# Reshaping an antibody interface on a FluMu N-terminal domain protein

The surface covered by this antibody Fv included a loop bearing neighboring arginine and phenylalanine residues, an adjoining strand patch, a histidine on another loop and part of an acidic tail. It belonged to the Mu-like prophage FluMu N-terminal domain-containing protein from Pseudovibrio.

Target sequence: MYVKVNSTRHTVLGTFRFGCVYKVNEKDAKTRKVVKPLMEGDDAPLKRLTAKQVQAESIKYLDLTGPANEDAGEEESEEDGD

Starting design: VH: EVQLVESGGGLVQPGGSLRLSCAASEFTISSYQMSWVRQAPGKGLEWVSVITILGTTVYADSVKGRFTISRDNSKNTLYLQMNSLRAEDTGVYYCARNRLSTIFYWGQGTLVTVSS VL: DIQMTQSPSSLSASVGDRVTITCQASQDVHDLLNWYQQKPGKAPKLLIFDAKKLRTGVPSRFSASGSGTDFTFTISSLQPEDIATYYCHQNDEIPWTFGQGTRLEIK

Structure prediction before any mutation:
């Protein structure tokens, strides 16, 4: 499952940062208990994206199980650009 | 390398309008969170607006309803439409590319002066 | 809104000195606190993000620490090219806010 973040939230799973997209394991019961309440209501801080939406727009996403290690510095932009 | 070049600044009277442009090179603007930050002469930095990868826009209260952030993906260009300008809007306007909502790349800025 | 208060407002130090700048947030910003350097007439540059992570290519004399509301930025041995204004910035809660800046001069 993918979620876009409309408001930063700090959770036991990690931090959902504003404007980022996260891939979360909805098969994990602990993950569902944390994420599901954050997706409820019109002004929910997390909104679901489909895998098709993520693929169609080539959206960069993060994995909370491997926290910010892929973003420890600027990405390859110093040596590789984007 | 990543480059952001702002343009469209100038002198404008109070109540006037101005559109700032930010031409991006070496990356696709629709793939990144983009923002505007301003700096009044001799003052500190003030965040103005952000547009997310998915097109969500958010504004500082001081500009909400008067400013509009947008992008044109065919021109790889970010815009800030500024309406109903006030003297306190005077400053250098920086285009910025964000990563994790942190500003990693800044343009060189364009000066906006709102004066009678 | 989260107010960011830097101390001192200005600082004069000699080459080789250890320089310390503090930043205090009016509420918990966790580790979502960044440090920027702005040289006169230039755009800001990111030095440190997420309270303590050094951006690639930034010299190791720059460091930072803290979490929650109290943050510290340090230059271990001041160099002539470090003349700038330094800003802290929180990106935990919109509106994102900057400190007032600390102007660093070499004496």
């Amino acid at each position: 499952m993918y979620v876009k973040v409309n408001s930063t939230r700090h959770t036991v799973l990690g931090t959902f940062r504003f404007g980022c997209v996260y891939k979360v394991n909805e098969k994990d019961a602990k993950t569902r208990k944390v994420v599901k309440p954050l997706m409820e209501g019109d002004d929910a801080p997390l909104k679901r994206l489909t895998a098709k939406q993520v693929q169609a727009e080539s959206i960069k996403y993060l994995d909370l199980t491997g926290p910010a290690n892929e973003d420890a510095g600027e990405e390859e932009s110093e040596e590789d650009g984007d | 390398e990543v480059q952001l070049v702002e343009s469209g600044g100038g002198l404008v009277q109070p109540g006037g309008s101005l559109r700032l442009s930010c031409a991006a090179s070496e990356f696709t603007i629709s793939s990144y969170q983009m923002s505007w930050v301003r700096q009044a002469p001799g003052k500190g930095l003030e965040w103005v607006s952000v547009i997310t990868i998915l097109g969500t826009t958010v504004y500082a209260d001081s500009v909400k309803g008067r400013f509009t952030i947008s992008r044109d993906n065919s021109k790889n260009t970010l815009y800030l439409q500024m309406n109903s300008l006030r003297a306190e809007d005077t400053g250098v306007y920086y285009c910025a590319r964000n990563r994790l909502s942190t500003i990693f790349y800044w343009g060189q800025g364009t000066l906006v002066t709102v004066s009678s | 809104d989260i107010q960011m208060t830097q101390s001192p407002s200005s600082l004069s130090a000699s080459v080789g000195d250890r320089v310390t700048i503090t930043c205090q947030a009016s509420q918990d910003v966790h580790d979502l606190l960044n440090w920027y350097q702005q040289k006169p007439g230039k755009a800001p540059k990111l030095l440190i993000f997420d309270a303590k992570k050094l951006r690639t290519g930034v010299p190791s004399r720059f460091s930072a620490s803290g979490s929650g509301t109290d943050f510290t930025f340090t230059i271990s041995s001041l160099q002539p090219e470090d003349i700038a204004t330094y800003y802290c910035h929180q990106n935990d809660e919109i509106p994102w806010t900057f400190g007032q800046g600390t102007r660093l001069e070499i004496k």

Every structure and outcome here came from a predictive model, and binding was never measured. Numbering is sequential along each chain. Antibody residues carry the prefix VH or VL, and all others are the target's.

At the start, VH V50, VH T52, VH V58, VL I94 and VL W96 surrounded F18, while VH Q33 and VH S101 hydrogen-bonded to its backbone. VL D50 paired with R17, and VL H30 and VL D92 hydrogen-bonded to H10. Each variant was made from the running best and compared with it.

## VH R99T

The VH R99T change in CDR-H3 was predicted to be strongly deleterious. The arginine had lain against D71 and E75 in the acidic tail, forming a salt bridge with E75. With threonine, the model could not place the antibody reliably. A side chain so short probably could not reach the tail, and the starting design remained the running best.

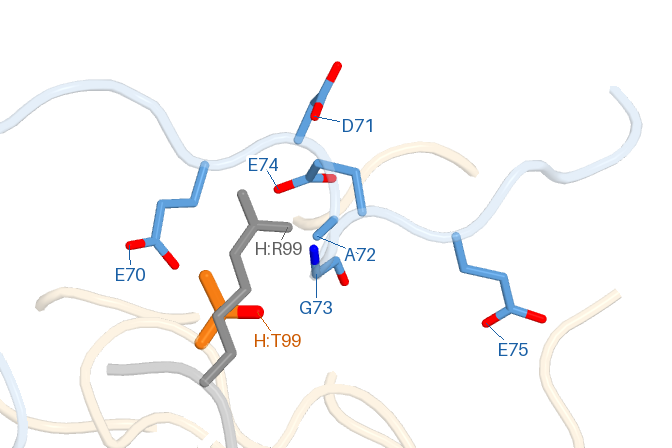
VH R99T near target D71 and E75, with the old side chain in gray, the new one in orange and target residues in blue. Throughout, dashed lines are the polar contacts of just the one model drawn; some don't hold up in repeat predictions, and the text doesn't count them.

## VH L100Q

With VH L100Q, also in CDR-H3, the design ranked better and became the running best. Leucine had rested against R17. In a shifted pose, the glutamine touched L62 and used its backbone to hydrogen-bond to R17. An uncharged polar side chain may have suited this partly charged surface, although a backbone bond could not be credited directly to the new amide.

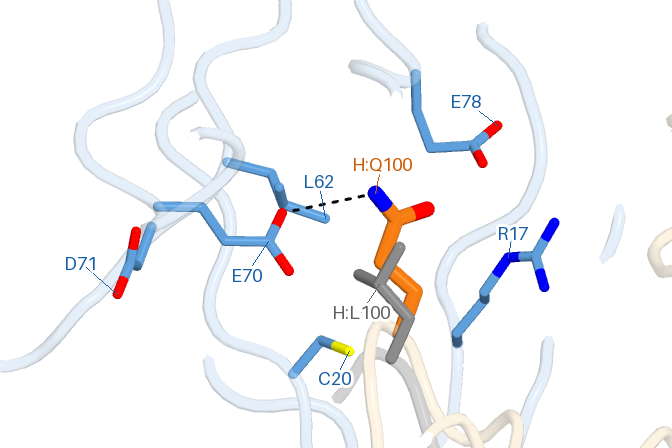
VH L100Q with target R17, C20 and L62.

## VH T52Q

VH T52Q, in CDR-H2, was expected to reduce affinity sharply and was discarded. Threonine had fitted against F18 and G19, whereas the glutamine variant had no dependable binding arrangement. Glycine lets a partner approach the backbone closely, so there may have been little room for a longer side chain.

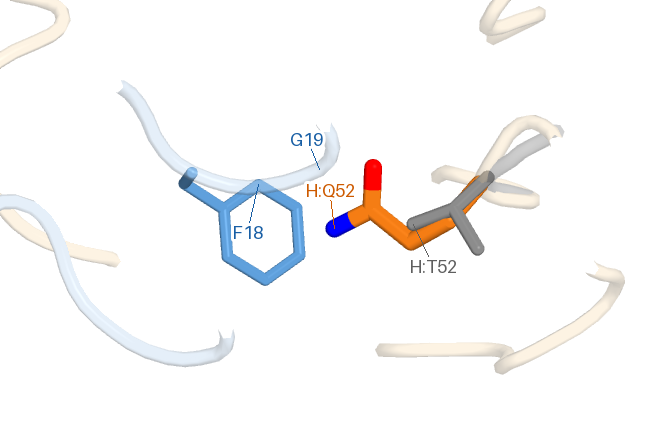
VH T52Q laid onto the earlier pose, beside target F18 and G19.

## VH T52H

Histidine at the same position, VH T52H, ranked far worse. The threonine's contacts with F18 and G19 again gave way to an uncertain placement of the antibody. That both a flexible amide and a rigid ring fared poorly suggested a limit on size, and threonine stayed.

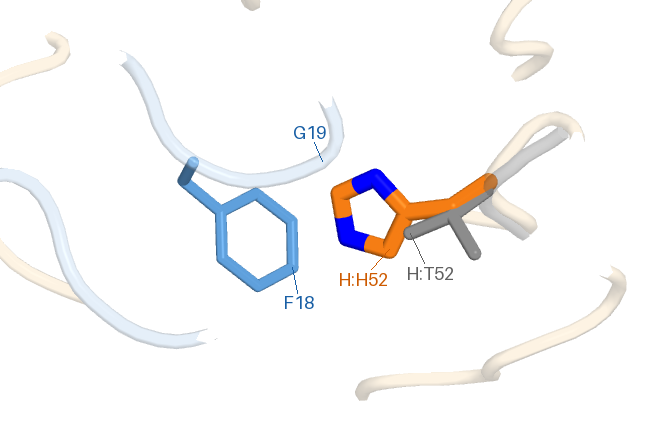
VH T52H laid onto the earlier pose, next to target F18 and G19.

## VL F49L

The framework change VL F49L was predicted to be neutral. Phenylalanine had touched E76, while leucine made no lasting contact. The pose shifted, bringing a hydrogen bond from VH Y105 to E79 and a salt bridge from VL K53 to D71. These may have offset the loss, but the running best was unchanged.

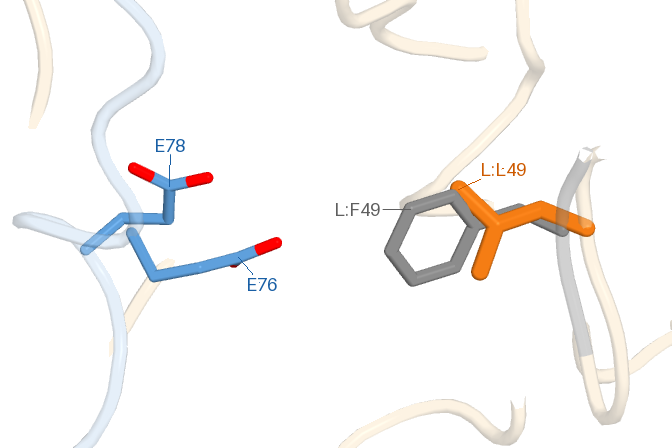
VL F49L near target E76 and E78.

## VH F104R

VH F104R, in CDR-H3, was expected to enhance affinity and was carried forward. Phenylalanine had only grazed E76, whereas arginine formed a salt bridge with D82 at the end of the tail. A long, positive side chain plausibly made better use of these acidic surroundings, even though VL I94 lost contact with F18.

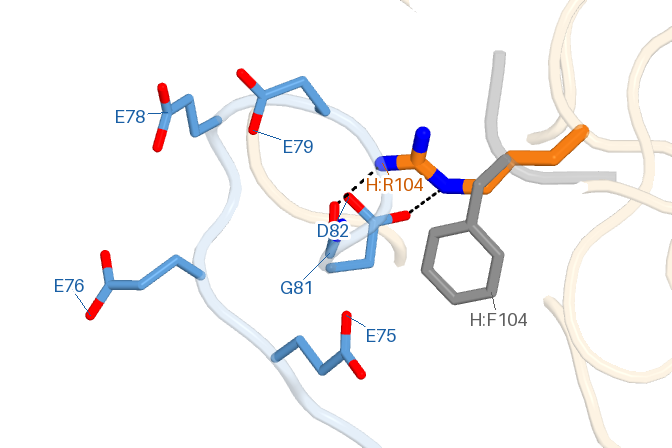
VH F104R with the target's tail, including E76 and D82.

## VH Q33W

The variant with VH Q33W in CDR-H1 ranked far below the running best and was set aside. Glutamine had hydrogen-bonded to the F18 backbone, and with tryptophan the model found no convincing complex. The bulky ring probably could neither reproduce that bond nor fit against the loop.

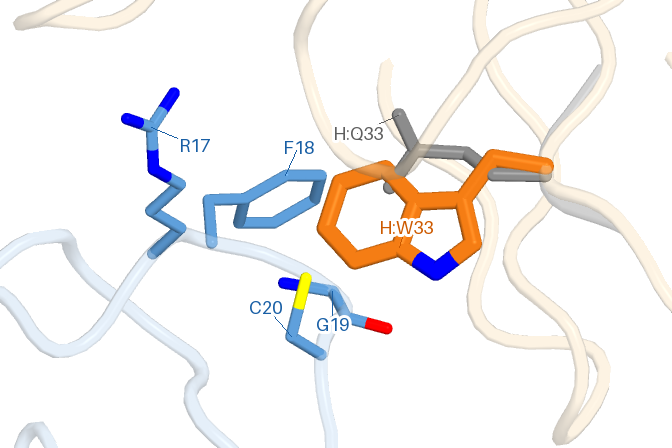
VH Q33W laid onto the earlier pose, with target R17, F18 and G19.

## VH S31N, VH L54Y and VH S101P

Together, VH S31N, VH L54Y and VH S101P were predicted to be very harmful, and none was kept. In CDR-H1, the serine's faint contact with K60 disappeared. In CDR-H2, leucine had touched K4, L49 and I59, while tyrosine lay along G19, C20, V21 and I59 and hydrogen-bonded to the backbones of V21 and K60. In CDR-H3, proline touched F18 but, having no hydrogen-bond donor, lost the serine's bond to its backbone.

The antibody adopted a different pose, and no single change could be blamed. The tyrosine's new contacts showed that a locally attractive residue need not mean a better design.

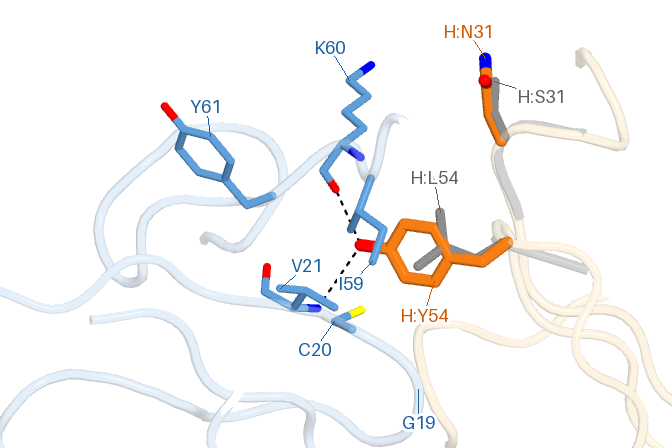
VH L54Y and VH S31N with target G19, C20, V21, I59 and K60, the old binder laid onto the new pose.

## VH Y32R

VH Y32R, in CDR-H1, ranked about level with the running best and was not adopted. Tyrosine had hydrogen-bonded to K60, and arginine instead put a positive charge close to that lysine. The contacts did not explain why this cost so little, though the nearby acidic tail may have softened the repulsion.

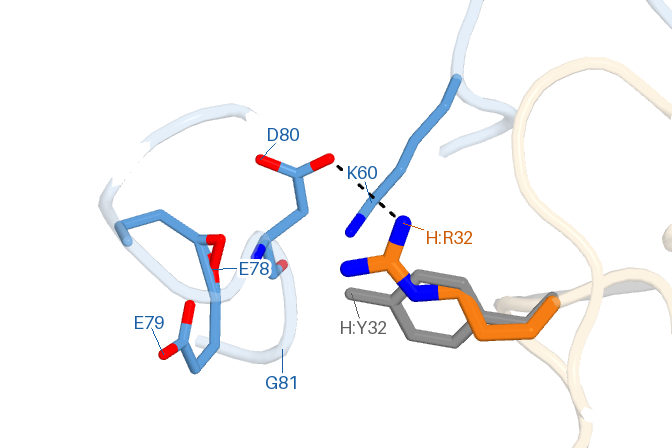
VH Y32R near target K60, E78, E79 and D80.

## VH L54R

A large drop in affinity was predicted for VH L54R, so leucine was retained. It had nestled among K4, L49 and I59. Arginine kept the I59 contact and gained a salt bridge with E57, but VH Y32 lost its hydrogen bond to K60 and VH Q33 its bond to the F18 backbone. The long, charged side chain seemed a poor match for this largely nonpolar patch and may have unsettled the neighboring loop.

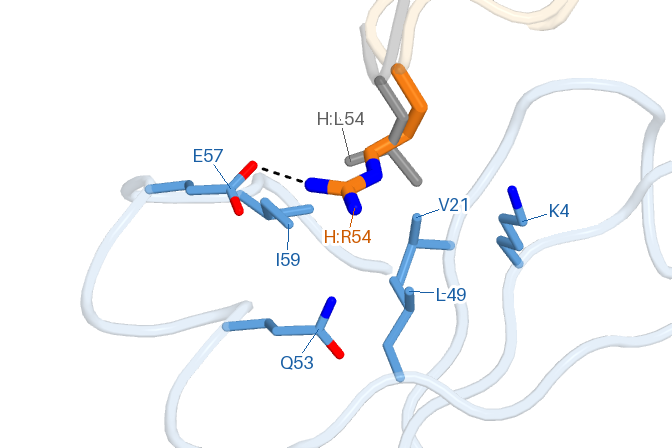
VH L54R with target K4, L49, E57 and I59.

## VL H30Y

VL H30Y, in CDR-L1, ranked worse and was dropped. Histidine had both touched H10 and hydrogen-bonded to it, while tyrosine kept only the packing. Elsewhere, VH Q100 gained contact with C20 and the VL D92 backbone bonded to T8. These gains apparently did not replace a well-placed ring nitrogen beside H10.

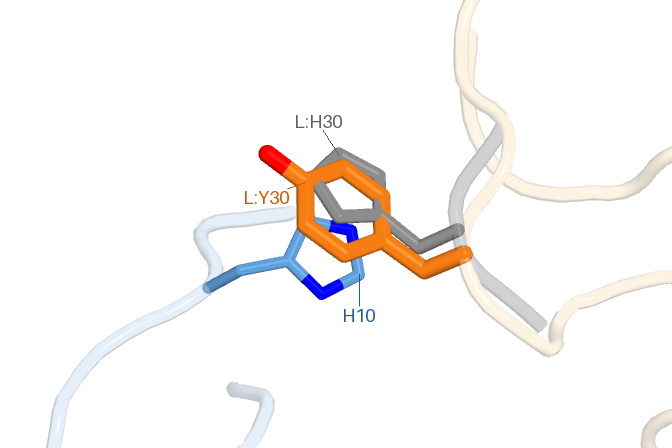
VL H30Y beside target H10.

## VH R97N, VH S101L and VH R104Q

The CDR-H3 combination of VH R97N, VH S101L and VH R104Q was predicted to be highly deleterious, leaving the running best in place. VH R97 had brushed E79 and D80, and VH R104 had paired with D82, but neither replacement held a contact. Leucine lost the serine's bond to the F18 backbone and merely skimmed D71 in a shifted pose. Weakening the hold on loop and tail together was a likely cause, though the changes could not be separated.

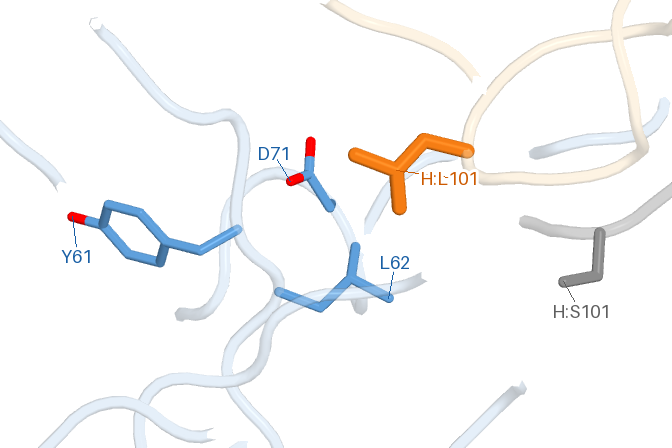
VH S101L with target Y61, L62 and D71, the old binder laid onto the new pose.

## VH R99Y, VH S101T and VL R55H

VH R99Y, VH S101T and VL R55H were jointly predicted to be beneficial, giving a new running best. VH R99 by then only brushed E74 and E75, and the tyrosine, still large enough to reach the tail, lay against D80. Threonine exchanged the serine's bond to the F18 backbone for one to R17 and touched both R17 and F18. In CDR-L2, histidine gave up the arginine's salt bridge with D82 and made no persistent contact.

VH L54 also gained contact with V21, and VH Q100 with R17 and C20, while VH V50 left F18 and the VH Q100 backbone bond to R17 was lost. Closer packing around R17 may have outweighed the losses, but the credit belonged to the set.

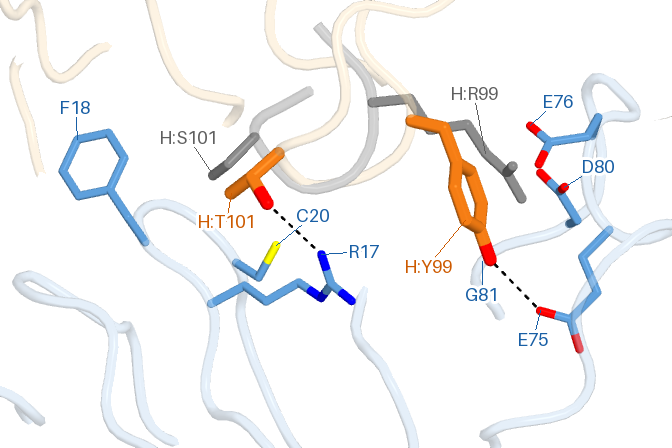
VH R99Y and VH S101T with target R17, F18 and D80.

## VH R104F, VL H55R and VL N91D

Combining VH R104F, VL H55R and VL N91D was predicted to be harmless but no better, so the running best stood. VH R104 had been bridging to E76 and D80, while phenylalanine touched E70. The restored VL R55 paired with D71, where histidine had made no steady contact. In CDR-L3, aspartate stayed at the fringe of R17, as asparagine had. The pose shifted, and VH Q100 gained a hydrogen bond to Y22. One arginine may have substituted for the other in holding the tail.

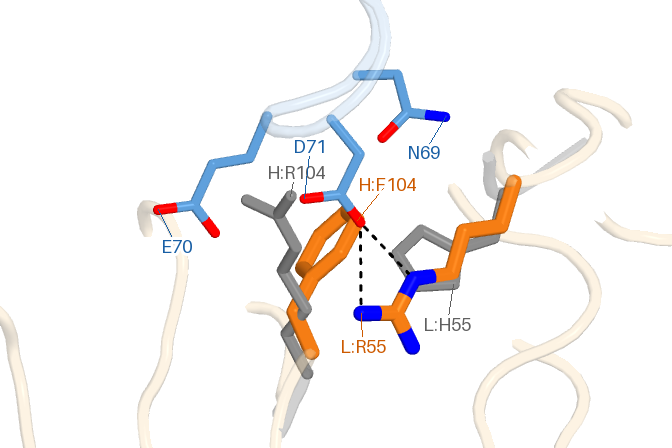
VH R104F and VL H55R with target E70 and D71, the old binder laid onto the new pose.

## VH Q100K

VH Q100K was expected to reduce affinity and was not kept. Glutamine had hydrogen-bonded to R17 and touched R17, C20 and L62. Lysine still touched R17 and L62 and gained a salt bridge with D71, but lost the hydrogen bond and the C20 contact. A positive charge beside R17 was probably less suitable than a neutral amide.

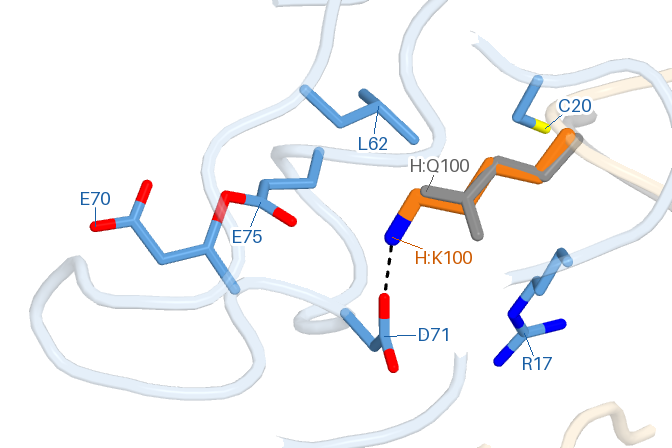
VH Q100K with target R17, C20, L62 and D71.

## What the predictions favor at this surface

The best design overall carried VH R99Y, VH L100Q, VH S101T, VH F104R and VL R55H. It ranked far better than the start, and its modelled interface was moderately confident.

Final design: VH: EVQLVESGGGLVQPGGSLRLSCAASEFTISSYQMSWVRQAPGKGLEWVSVITILGTTVYADSVKGRFTISRDNSKNTLYLQMNSLRAEDTGVYYCARNYQTTIRYWGQGTLVTVSS VL: DIQMTQSPSSLSASVGDRVTITCQASQDVHDLLNWYQQKPGKAPKLLIFDAKKLHTGVPSRFSASGSGTDFTFTISSLQPEDIATYYCHQNDEIPWTFGQGTRLEIK

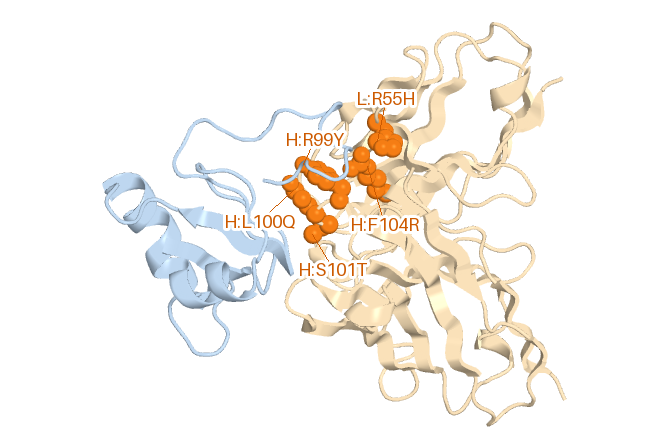
The final complex, with the target in pale blue, the binder in pale orange and side chains that differ from the start as orange spheres.

The predictions favored an interface centered on R17 and F18. Around F18, that meant compact VH T52, the backbone-bonding amide of VH Q33 and nonpolar contacts from VH V58, VL I94 and VL W96. R17 was met by acidic VL D50 and by neutral, polar VH Q100 and VH T101, the latter tested only in combination. On the flanks, the model preferred aliphatic VH L54 against K4, V21 and I59, and hydrogen-bonding VL H30 at H10.

The acidic tail changed partners often, so its individual contacts were less certain. It appeared to suit a large side chain at VH 99 and an arginine within reach, such as VH R104. The changes to avoid were added bulk at VH 33 or VH 52, threonine at VH 99, tyrosine at VL 30, and positive charge at VH 54 or VH 100, where even a new salt bridge came with lower predicted affinity.